# A nanobody at the surface of TrkA

The target was the potassium transporter TrkA from Actinomycetota, possibly a single domain of it.

Target sequence: MHIDRTTVPGSGTLHHIVTRGGIRLAVLVGRDGDRQVFVYDDAKDEPATEVLLAPDEADGLAEILHSRPIADRVRTLERRVDALIGERGS

Starting nanobody, numbered sequentially along the chain: EVQLVESGGGLVQPGGSLRLSCAASGFTSNYSIDYWVRQAPGKGLEWVATILSFSGRTYYVDSVKGRFTISRDNAKKSLYLQMNSLRAEDTAVYYCARIRLSPDSGSGGPPGFTYRGQGTLVTVSS

Predicted starting complex, target first:
């Protein structure tokens, strides 16, 4: 996956994304936490579809896309901390 | 072929108003990120205002808030900057700009590249 970043004056950062399958997307990460997603058509030099996500909607989508949900990552960290504390206390 | 053409500049007294227009041609989509920048004599470029086409959200540099309004008319393919309560420090060449959301329209360059017009001069002087 390839990502290029562009500053959008006053608004945020625009990410241009090309997947390994050749699909092009753009995501504007706004200063206020909004995400604006642009989806490209193969033959066009401009986006074909635009989707706005509020900050909570973007967080929800990110959780769906993660291969390891935050809860699992937190539990893994808790186990590592418990092991370290046990070593020190024994 | 992609073009941005600014108009509406001129000489105006302090406290006056002007409306800048930016005509866009060669674009096939209403989805865009558009903004105005200005360049005062002997200075670098200063960002003025931005509009997001999907949400309609607008952003302004602090020095123009309450005085300037950015807007867009999708049917006319036009971007506007309404400038009220003009001050001497607003004297500049004003450029409209569009963030390029496509990798190539014959000009080359990466996604996110910005198109900019030729500029229109605004002079605020007594």
């Amino acid at each position: 996956m390839h990502i290029d970043r562009t500053t959008v004056p006053g608004s945020g950062t625009l990410h241009h994304i090309v997947t390994r399958g050749g699909i092009r997307l753009a995501v504007l990460v706004g200063r206020d936490g909004d995400r604006q997603v642009f989806v490209y058509d193969d033959a066009k030099d401009e986006p074909a579809t635009e989707v706005l996500l509020a900050p909570d909607e973007a967080d929800g989508l990110a959780e769906i896309l993660h291969s390891r949900p935050i809860a699992d990552r937190v539990r893994t960290l808790e186990r590592r901390v418990d092991a370290l504390i046990g070593e020190r206390g024994s | 072929e992609v073009q941005l053409v600014e108009s509406g500049g001129g000489l105006v007294q302090p406290g006056g108003s002007l409306r800048l227009s930016c005509a866009a041609s060669g674009f096939t989509s209403n989805y865009s990120i558009d903004y105005w920048v200005r360049q005062a004599p002997g200075k670098g470029l200063e960002w003025v205002a931005t509009i997001l086409s999907f949400s309609g959200r607008t952003y302004y540099v602090d020095s123009v808030k309450g005085r300037f309004t950015i807007s867009r008319d999708n049917a006319k393919k036009s971007l506007y900057l309404q400038m009220n309560s003009l001050r001497a420090e607003d004297t500049a060449v004003y450029y409209c700009a569009r963030i390029r959301l496509s990798p190539d329209s014959g000009s080359g360059g990466p996604p996110g590249f910005t198109y900019r017009g030729q500029g229109t001069l605004v002079t605020v002087s007594s």

All structures and outcomes here were predicted by a model, and none has been tested in the laboratory.

## Around target V8 and P9

The first round made I33L+T50L in the starting binder. I33, in CDR1, had rested against target V8 and F38, while T50, in CDR2, hydrogen-bonded to the backbone of target P9. The model judged the variant less likely to bind and could not place it reliably. Leucine lacks threonine's hydroxyl and branches differently from isoleucine, so either a lost bond or a poorer fit may have been responsible.

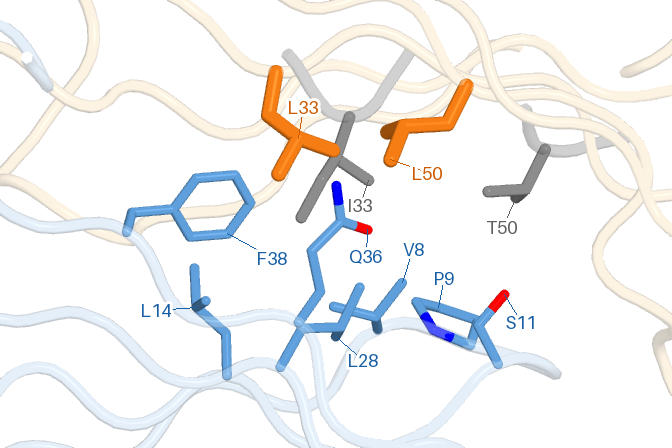
I33L+T50L near target V8, P9, S11 and F38, with old side chains in gray, new ones in orange and target residues in blue. Dashes in these pictures mark polar contacts in a single prediction; the text counts only contacts that most of the models share.

Round two, T50A+I99V, changed the same threonine along with CDR3's I99, which lay against target V8. Binding again became less likely in the prediction, and no dependable pose emerged. Both mutations shortened side chains, perhaps loosening the fit. The two rounds shared the loss of the T50 hydroxyl, though neither isolated it. The start remained the working design.

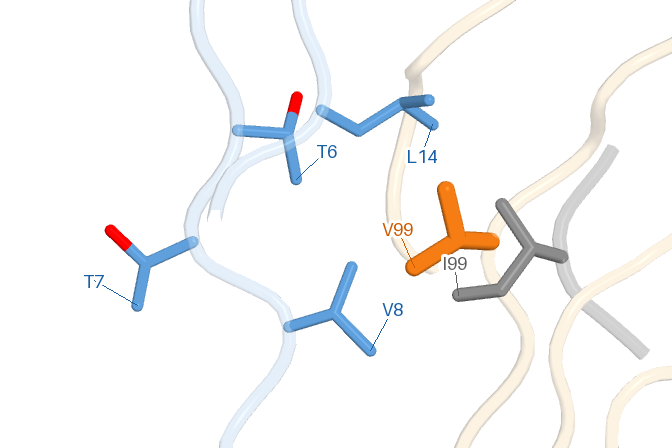
I99V beside target T6, T7, V8 and L14.

## The acidic loop and the adjoining strands

In round three, S29T+F54E altered two contacts with target glutamates. The binder's S29 had touched target E46 and hydrogen-bonded to it and to the P47 backbone; its F54 had lain against target E50 and made a backbone bond to it. The modelled chance of binding was about the same, and the pair was not kept. T29 still bonded to target E46, while E54 retained the backbone bond but brought a like charge near E50. A new salt bridge from binder D104 to target R24 may have offset that repulsion.

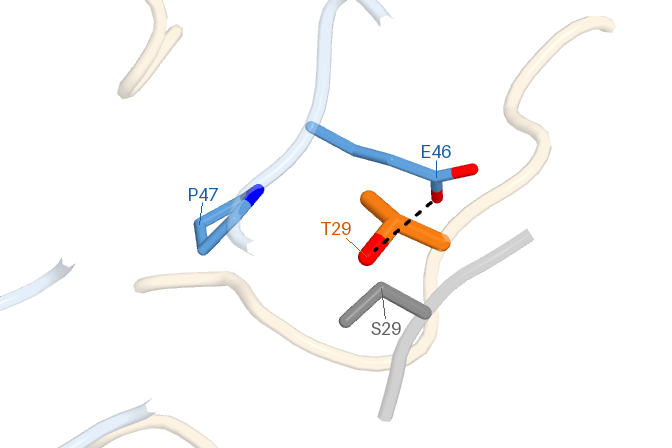
S29T next to target E46 and P47.

Round four introduced Y31D+S105Y. In CDR1, Y31 had covered target P47 through E50, whereas CDR3's S105 only grazed target D45. By the model, the variant was about as likely to bind, so the working design stood. The pose shifted, with D31 hydrogen-bonding to target Y40 and Y105 brushing target H2. Binder residues 27 to 29 lost contacts with target E46, but F54 reached target F38 and P47, suggesting an even exchange.

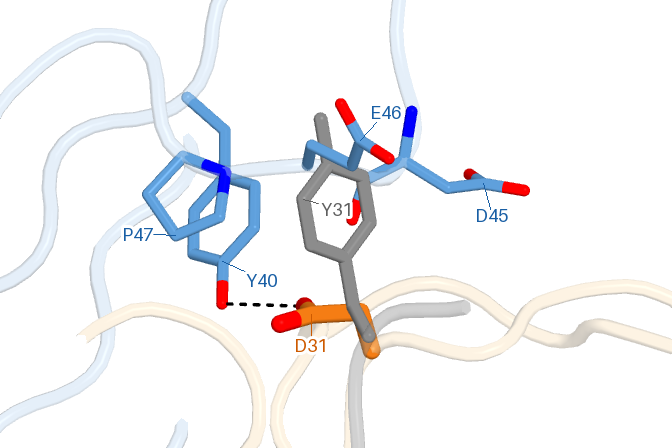
Y31D among target Y40, D45, E46 and P47, with the old binder laid onto the new pose.

F54R+S102P followed in round five. It replaced the ring beside target E50 and a CDR3 serine that hydrogen-bonded to the backbones of target D45 and E46. This design was predicted to be less likely to bind and was set aside. Without a trustworthy pose, contacts could not explain why, although proline cannot donate the hydrogen bonds that serine can.

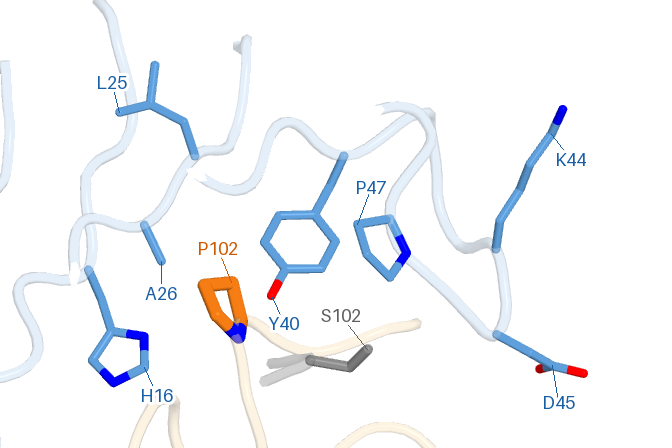
S102P near target Y40, K44, D45 and P47.

Round six tried L101V+S102P. Next to that serine, the binder's L101 had nestled against target L14, F38 and P47, its backbone bonded to Y40. The predicted likelihood of binding hardly moved, and neither mutation was retained. V101 now met target H16 and Y40, and both new residues made backbone bonds to target R24, possibly compensating for the lost contacts. Proline was thus tolerable in this setting, which cast suspicion on F54R in the previous round.

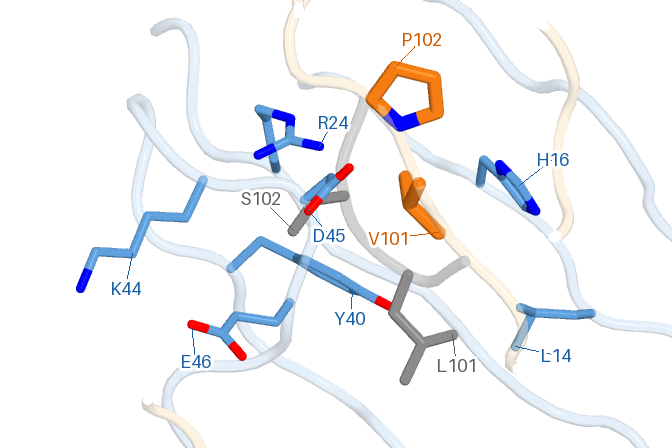
L101V+S102P with target L14, H16, R24, Y40 and D45.

The seventh round, S29A+P111S, removed the CDR1 hydroxyl near target E46 and P47 and changed a CDR3 proline that leaned on target H16. The model found binding about equally likely, leaving the working design unchanged. S111 stayed against H16, but A29 scarcely reached E46, and neighbouring CDR1 contacts fell away. New packing of binder F54 on target F38 and binder I99 on target T6 may have made up the difference.

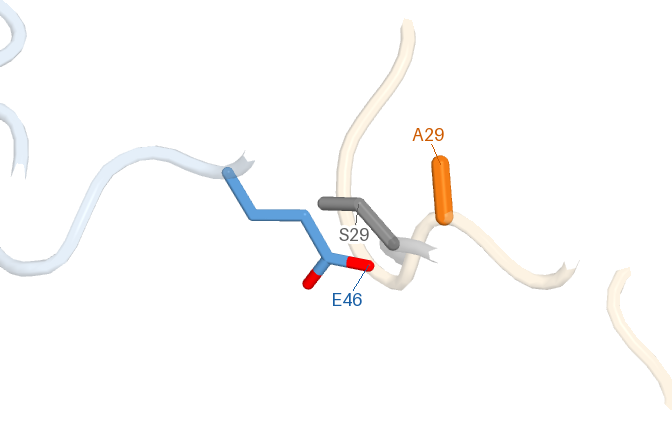
S29A beside target E46, with the old binder superimposed on the new pose.

Round eight combined F27K+I99Y. The binder's F27 had touched target E46, and its I99 target V8. The result was less likely to bind, by the model, and was dropped. No reliable pose showed whether the lysine could pair with E46. Tyrosine may have been too bulky beside V8, much as valine may have been too small, but both had come with a second mutation.

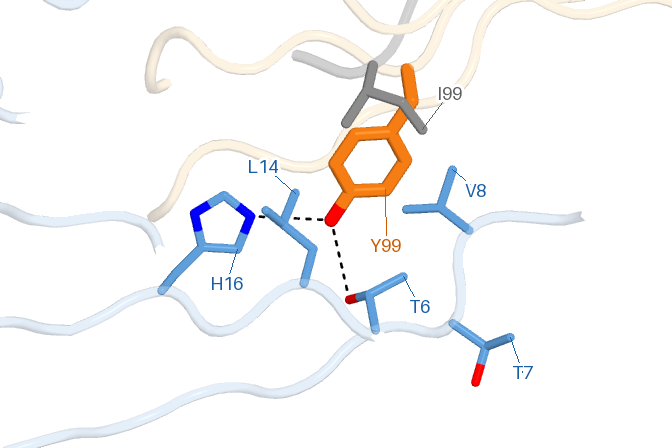
I99Y near target T6, V8, L14 and H16.

In round nine, S29R+R100T replaced the serine bonded to target E46 and P47 and a CDR3 arginine in faint contact with target H16. The model rated this variant more likely to bind, and it became the working design. In a shifted pose, R29 lay against target E46 and bonded to the K44 backbone, while T100 remained peripheral. Binder N30 gained hydrogen bonds to target E46, and framework W47 gained one to the target P9 backbone. Positive charge plausibly suited the acidic loop, though removing R100 could equally have allowed the new fit.

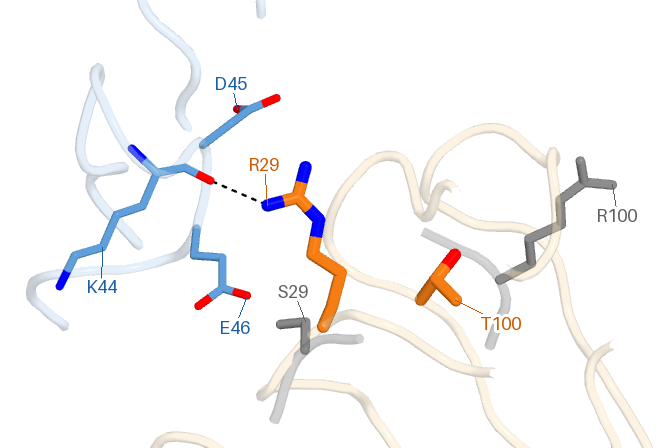
S29R+R100T with target K44, D45 and E46, the old binder overlaid on the new pose.

## The strand face around target H16 and F38

Round ten applied L52N+G112Y. CDR2's L52 had packed against target L28, and CDR3's G112 had skimmed target T6 and H16. Predicted binding became less likely, so the pair was discarded. N52 found a hydrogen bond to target Q36, but Y112 made only glancing contacts, and binder I33 left target V8. The new polar bond may have been poor payment for the lost hydrophobic packing.

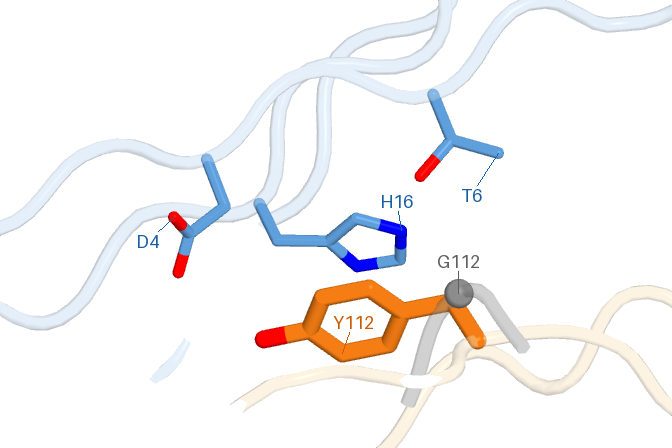
G112Y facing target D4, T6 and H16.

Y59F+L101I came in round eleven. CDR2's Y59 had touched target S11 and hydrogen-bonded to Q36, while the binder's L101 contacted target L14, P47 and Y40. The model considered the variant less likely to bind, and it was not carried forward. F59 lay on target G10 and S11 without the Q36 bond; I101 met target F38 and made backbone bonds to H16 and Y40. Losing the tyrosine hydroxyl, along with binder N30's bonds to target E46, offered a possible explanation.

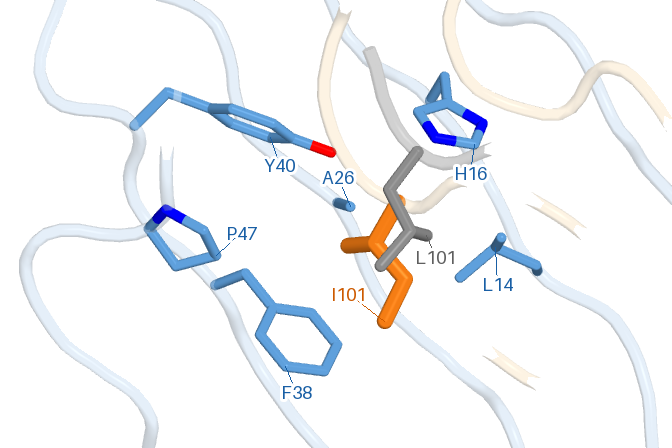
L101I among target L14, H16, F38, Y40 and P47.

Round twelve made L101M+P103F, changing that leucine and a CDR3 proline that packed only against target R24. Binding was more likely, by the model, and both mutations entered the working design. M101 touched target F38 and P47, with backbone bonds to H16 and Y40. F103 spread across target H16, I17, V18, R24, L25 and Y40, and the backbones of binder F103 and D104 bonded to target D45. The ring probably covered surface that proline could not reach, although its contribution was not separated from that of the flexible methionine.

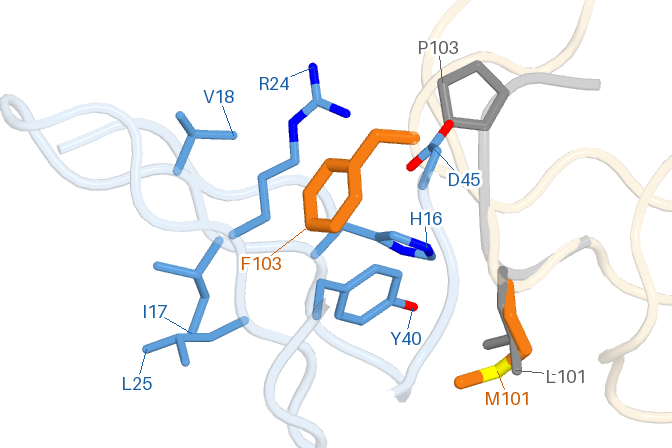
L101M+P103F against target H16, I17, V18, R24, L25, Y40 and D45.

In round thirteen, R29S+T100P removed an arginine that by then formed a salt bridge with target D45 and touched E46, and a threonine that grazed target L14 and H16. The variant emerged as more likely to bind in the model and took over as the working design. S29 only brushed target E46, and P100 target H16, so the contacts did not explain the gain. Proline may have steadied CDR3 in a shape suited to presenting M101 and F103.

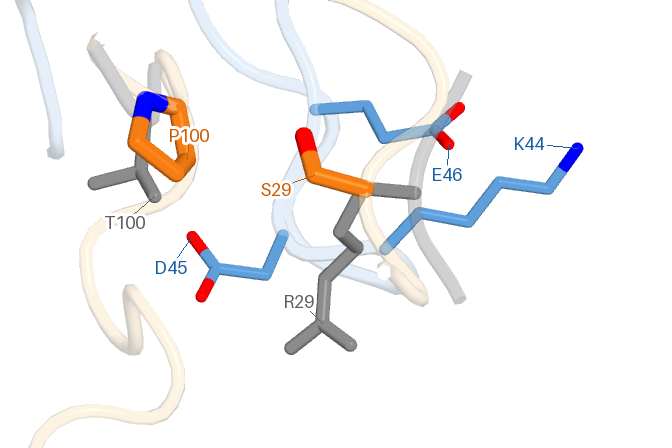
R29S+T100P with target K44, D45 and E46.

## Target E46 to E50 and the nearby surface

Round fourteen tested F54R+T114E. The binder's F54 now lay across target F38 and P47 through E50, while CDR3's T114 hardly reached target T6. The model made this variant far less likely to bind, and it was rejected. R54 formed a salt bridge with target E50 and bonded to the P47 and A48 backbones, but lost F38. E114 had no steady partner, and binder N30 let go of target E46. The patch seemed to favor aromatic packing over a complementary charge.

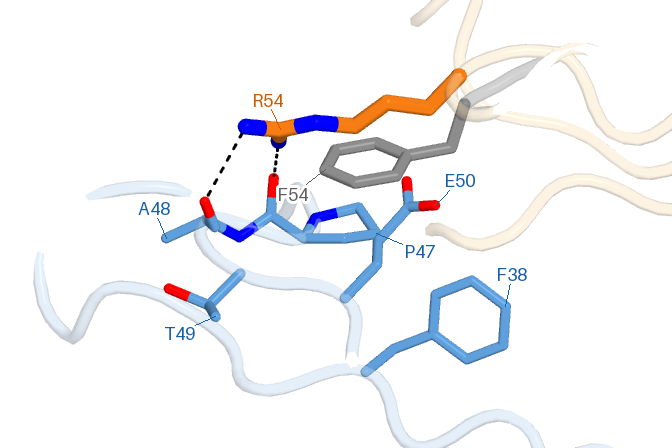
F54R beside target F38 and P47 through E50.

Round fifteen repeated F54R+S102P on the current working design, where F54 held that broad patch and S102 only skirted target H16, Y40 and D45. The computed likelihood of binding fell steeply, and the working design stayed. R54 made just a faint contact with target E50, while P102 rested on target D45. Binder N30 and I33 lost their holds on target E46 and V8, respectively. Removal of the ring was again a plausible cause, though proline might also have disturbed the remodelled CDR3.

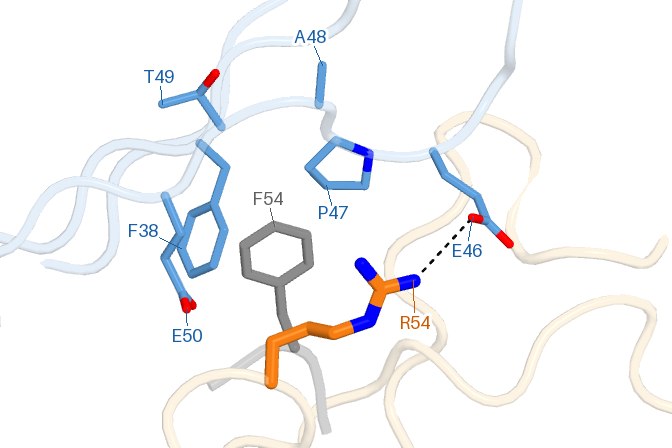
F54R with target F38 and E46 through E50.

M101L+S102I, in round sixteen, changed the same lightly engaged serine and the methionine that packed against target L14, F38 and P47. By the model, the outcome was much less likely to bind, and it was not adopted. L101 lacked the contact with target P47 and the backbone bond to H16. I102 pressed on target D45 and E46, while binder N30 lost E46. Two branched side chains may have fitted poorly beside F103, but their separate effects were unknown.

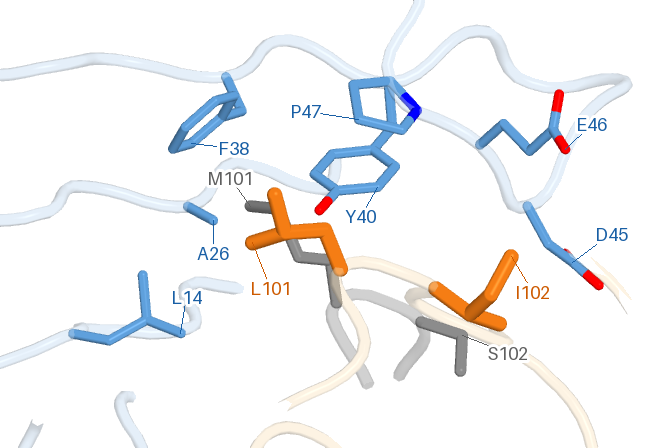
M101L+S102I among target L14, F38, Y40, D45, E46 and P47.

Round seventeen paired N30S+F54R, replacing the asparagine bonded to target E46 and the ring spanning target F38 and P47 through E50. Binding was predicted to be far less likely, and the pair was left behind. S30 scarcely met target E46, and R54 bonded to the target P47 and A48 backbones without reproducing the packing. Serine was probably too short to stand in for asparagine, so two neighbouring supports may have gone together.

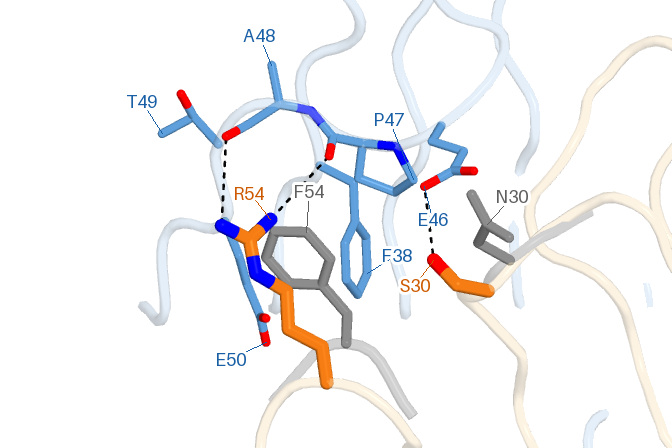
N30S+F54R near target F38, E46, P47, A48 and E50.

Round eighteen brought S29Y+Y59L. The binder's S29 had lightly touched target E46, and its Y59 had hydrogen-bonded to target Q36. The model found the variant much less likely to bind. Y29 had no stable target contact, and L59 rested on target S11 with no bond to Q36. Binder N30 again lost target E46, while binder D104 approached the like-charged target D45. The missing bonds and added repulsion could together account for the decline.

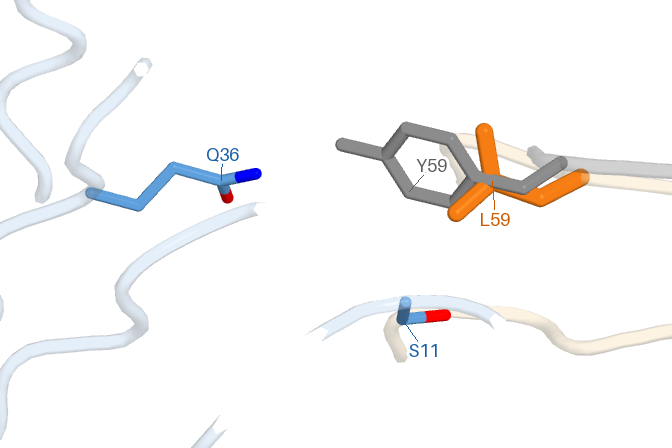
Y59L beside target S11 and Q36.

## The interface as a whole

The best design was the working design from round thirteen, which differed from the start by R100P+L101M+P103F, position 29 having returned to serine. By the model it was far more likely to bind than the start, and its interface was predicted with confidence.

Final sequence: EVQLVESGGGLVQPGGSLRLSCAASGFTSNYSIDYWVRQAPGKGLEWVATILSFSGRTYYVDSVKGRFTISRDNAKKSLYLQMNSLRAEDTAVYYCARIPMSFDSGSGGPPGFTYRGQGTLVTVSS

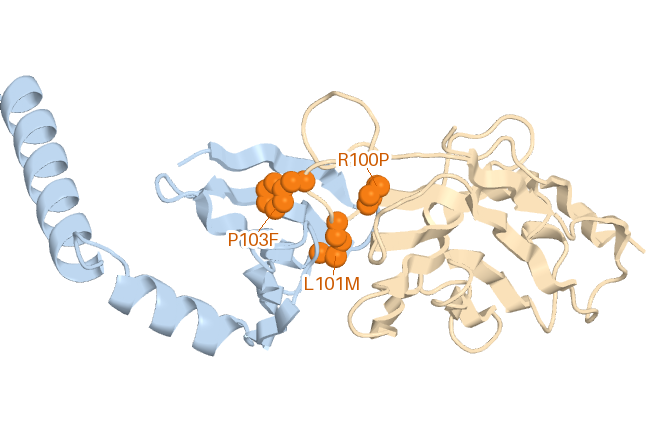
The whole final complex, with the target in pale blue, the binder in pale orange and side chains that differ from the start as orange spheres.

The predictions favored a binder that covered the target's strands with hydrophobic side chains. In CDR3, that meant methionine at 101 against target L14, F38 and P47 and an aromatic ring at 103 over target H16 to V18, R24 and Y40, preceded by proline at 100. Binder F54 covered target F38 and P47 through E50. Aliphatic I33 and I99 met target V8, binder L52 met target L28, and binder Y35 and W47 lay against target P9.

Around this packing, the favored design placed hydrogen-bonding side chains: binder N30, T50 and Y59 paired with target E46, S11 and Q36, respectively, while binder R57 formed a salt bridge with target E50. Binder position 29 accepted several side chains.

Because mutations came in pairs, the warnings were inferences. The most consistent was against arginine at binder position 54, present only in variants predicted less likely to bind, even though glutamate there had been tolerated in the starting design. The predictions also argued against removing the hydroxyls at 50 and 59, resizing I99, making 52 polar, or enlarging the serine between M101 and F103.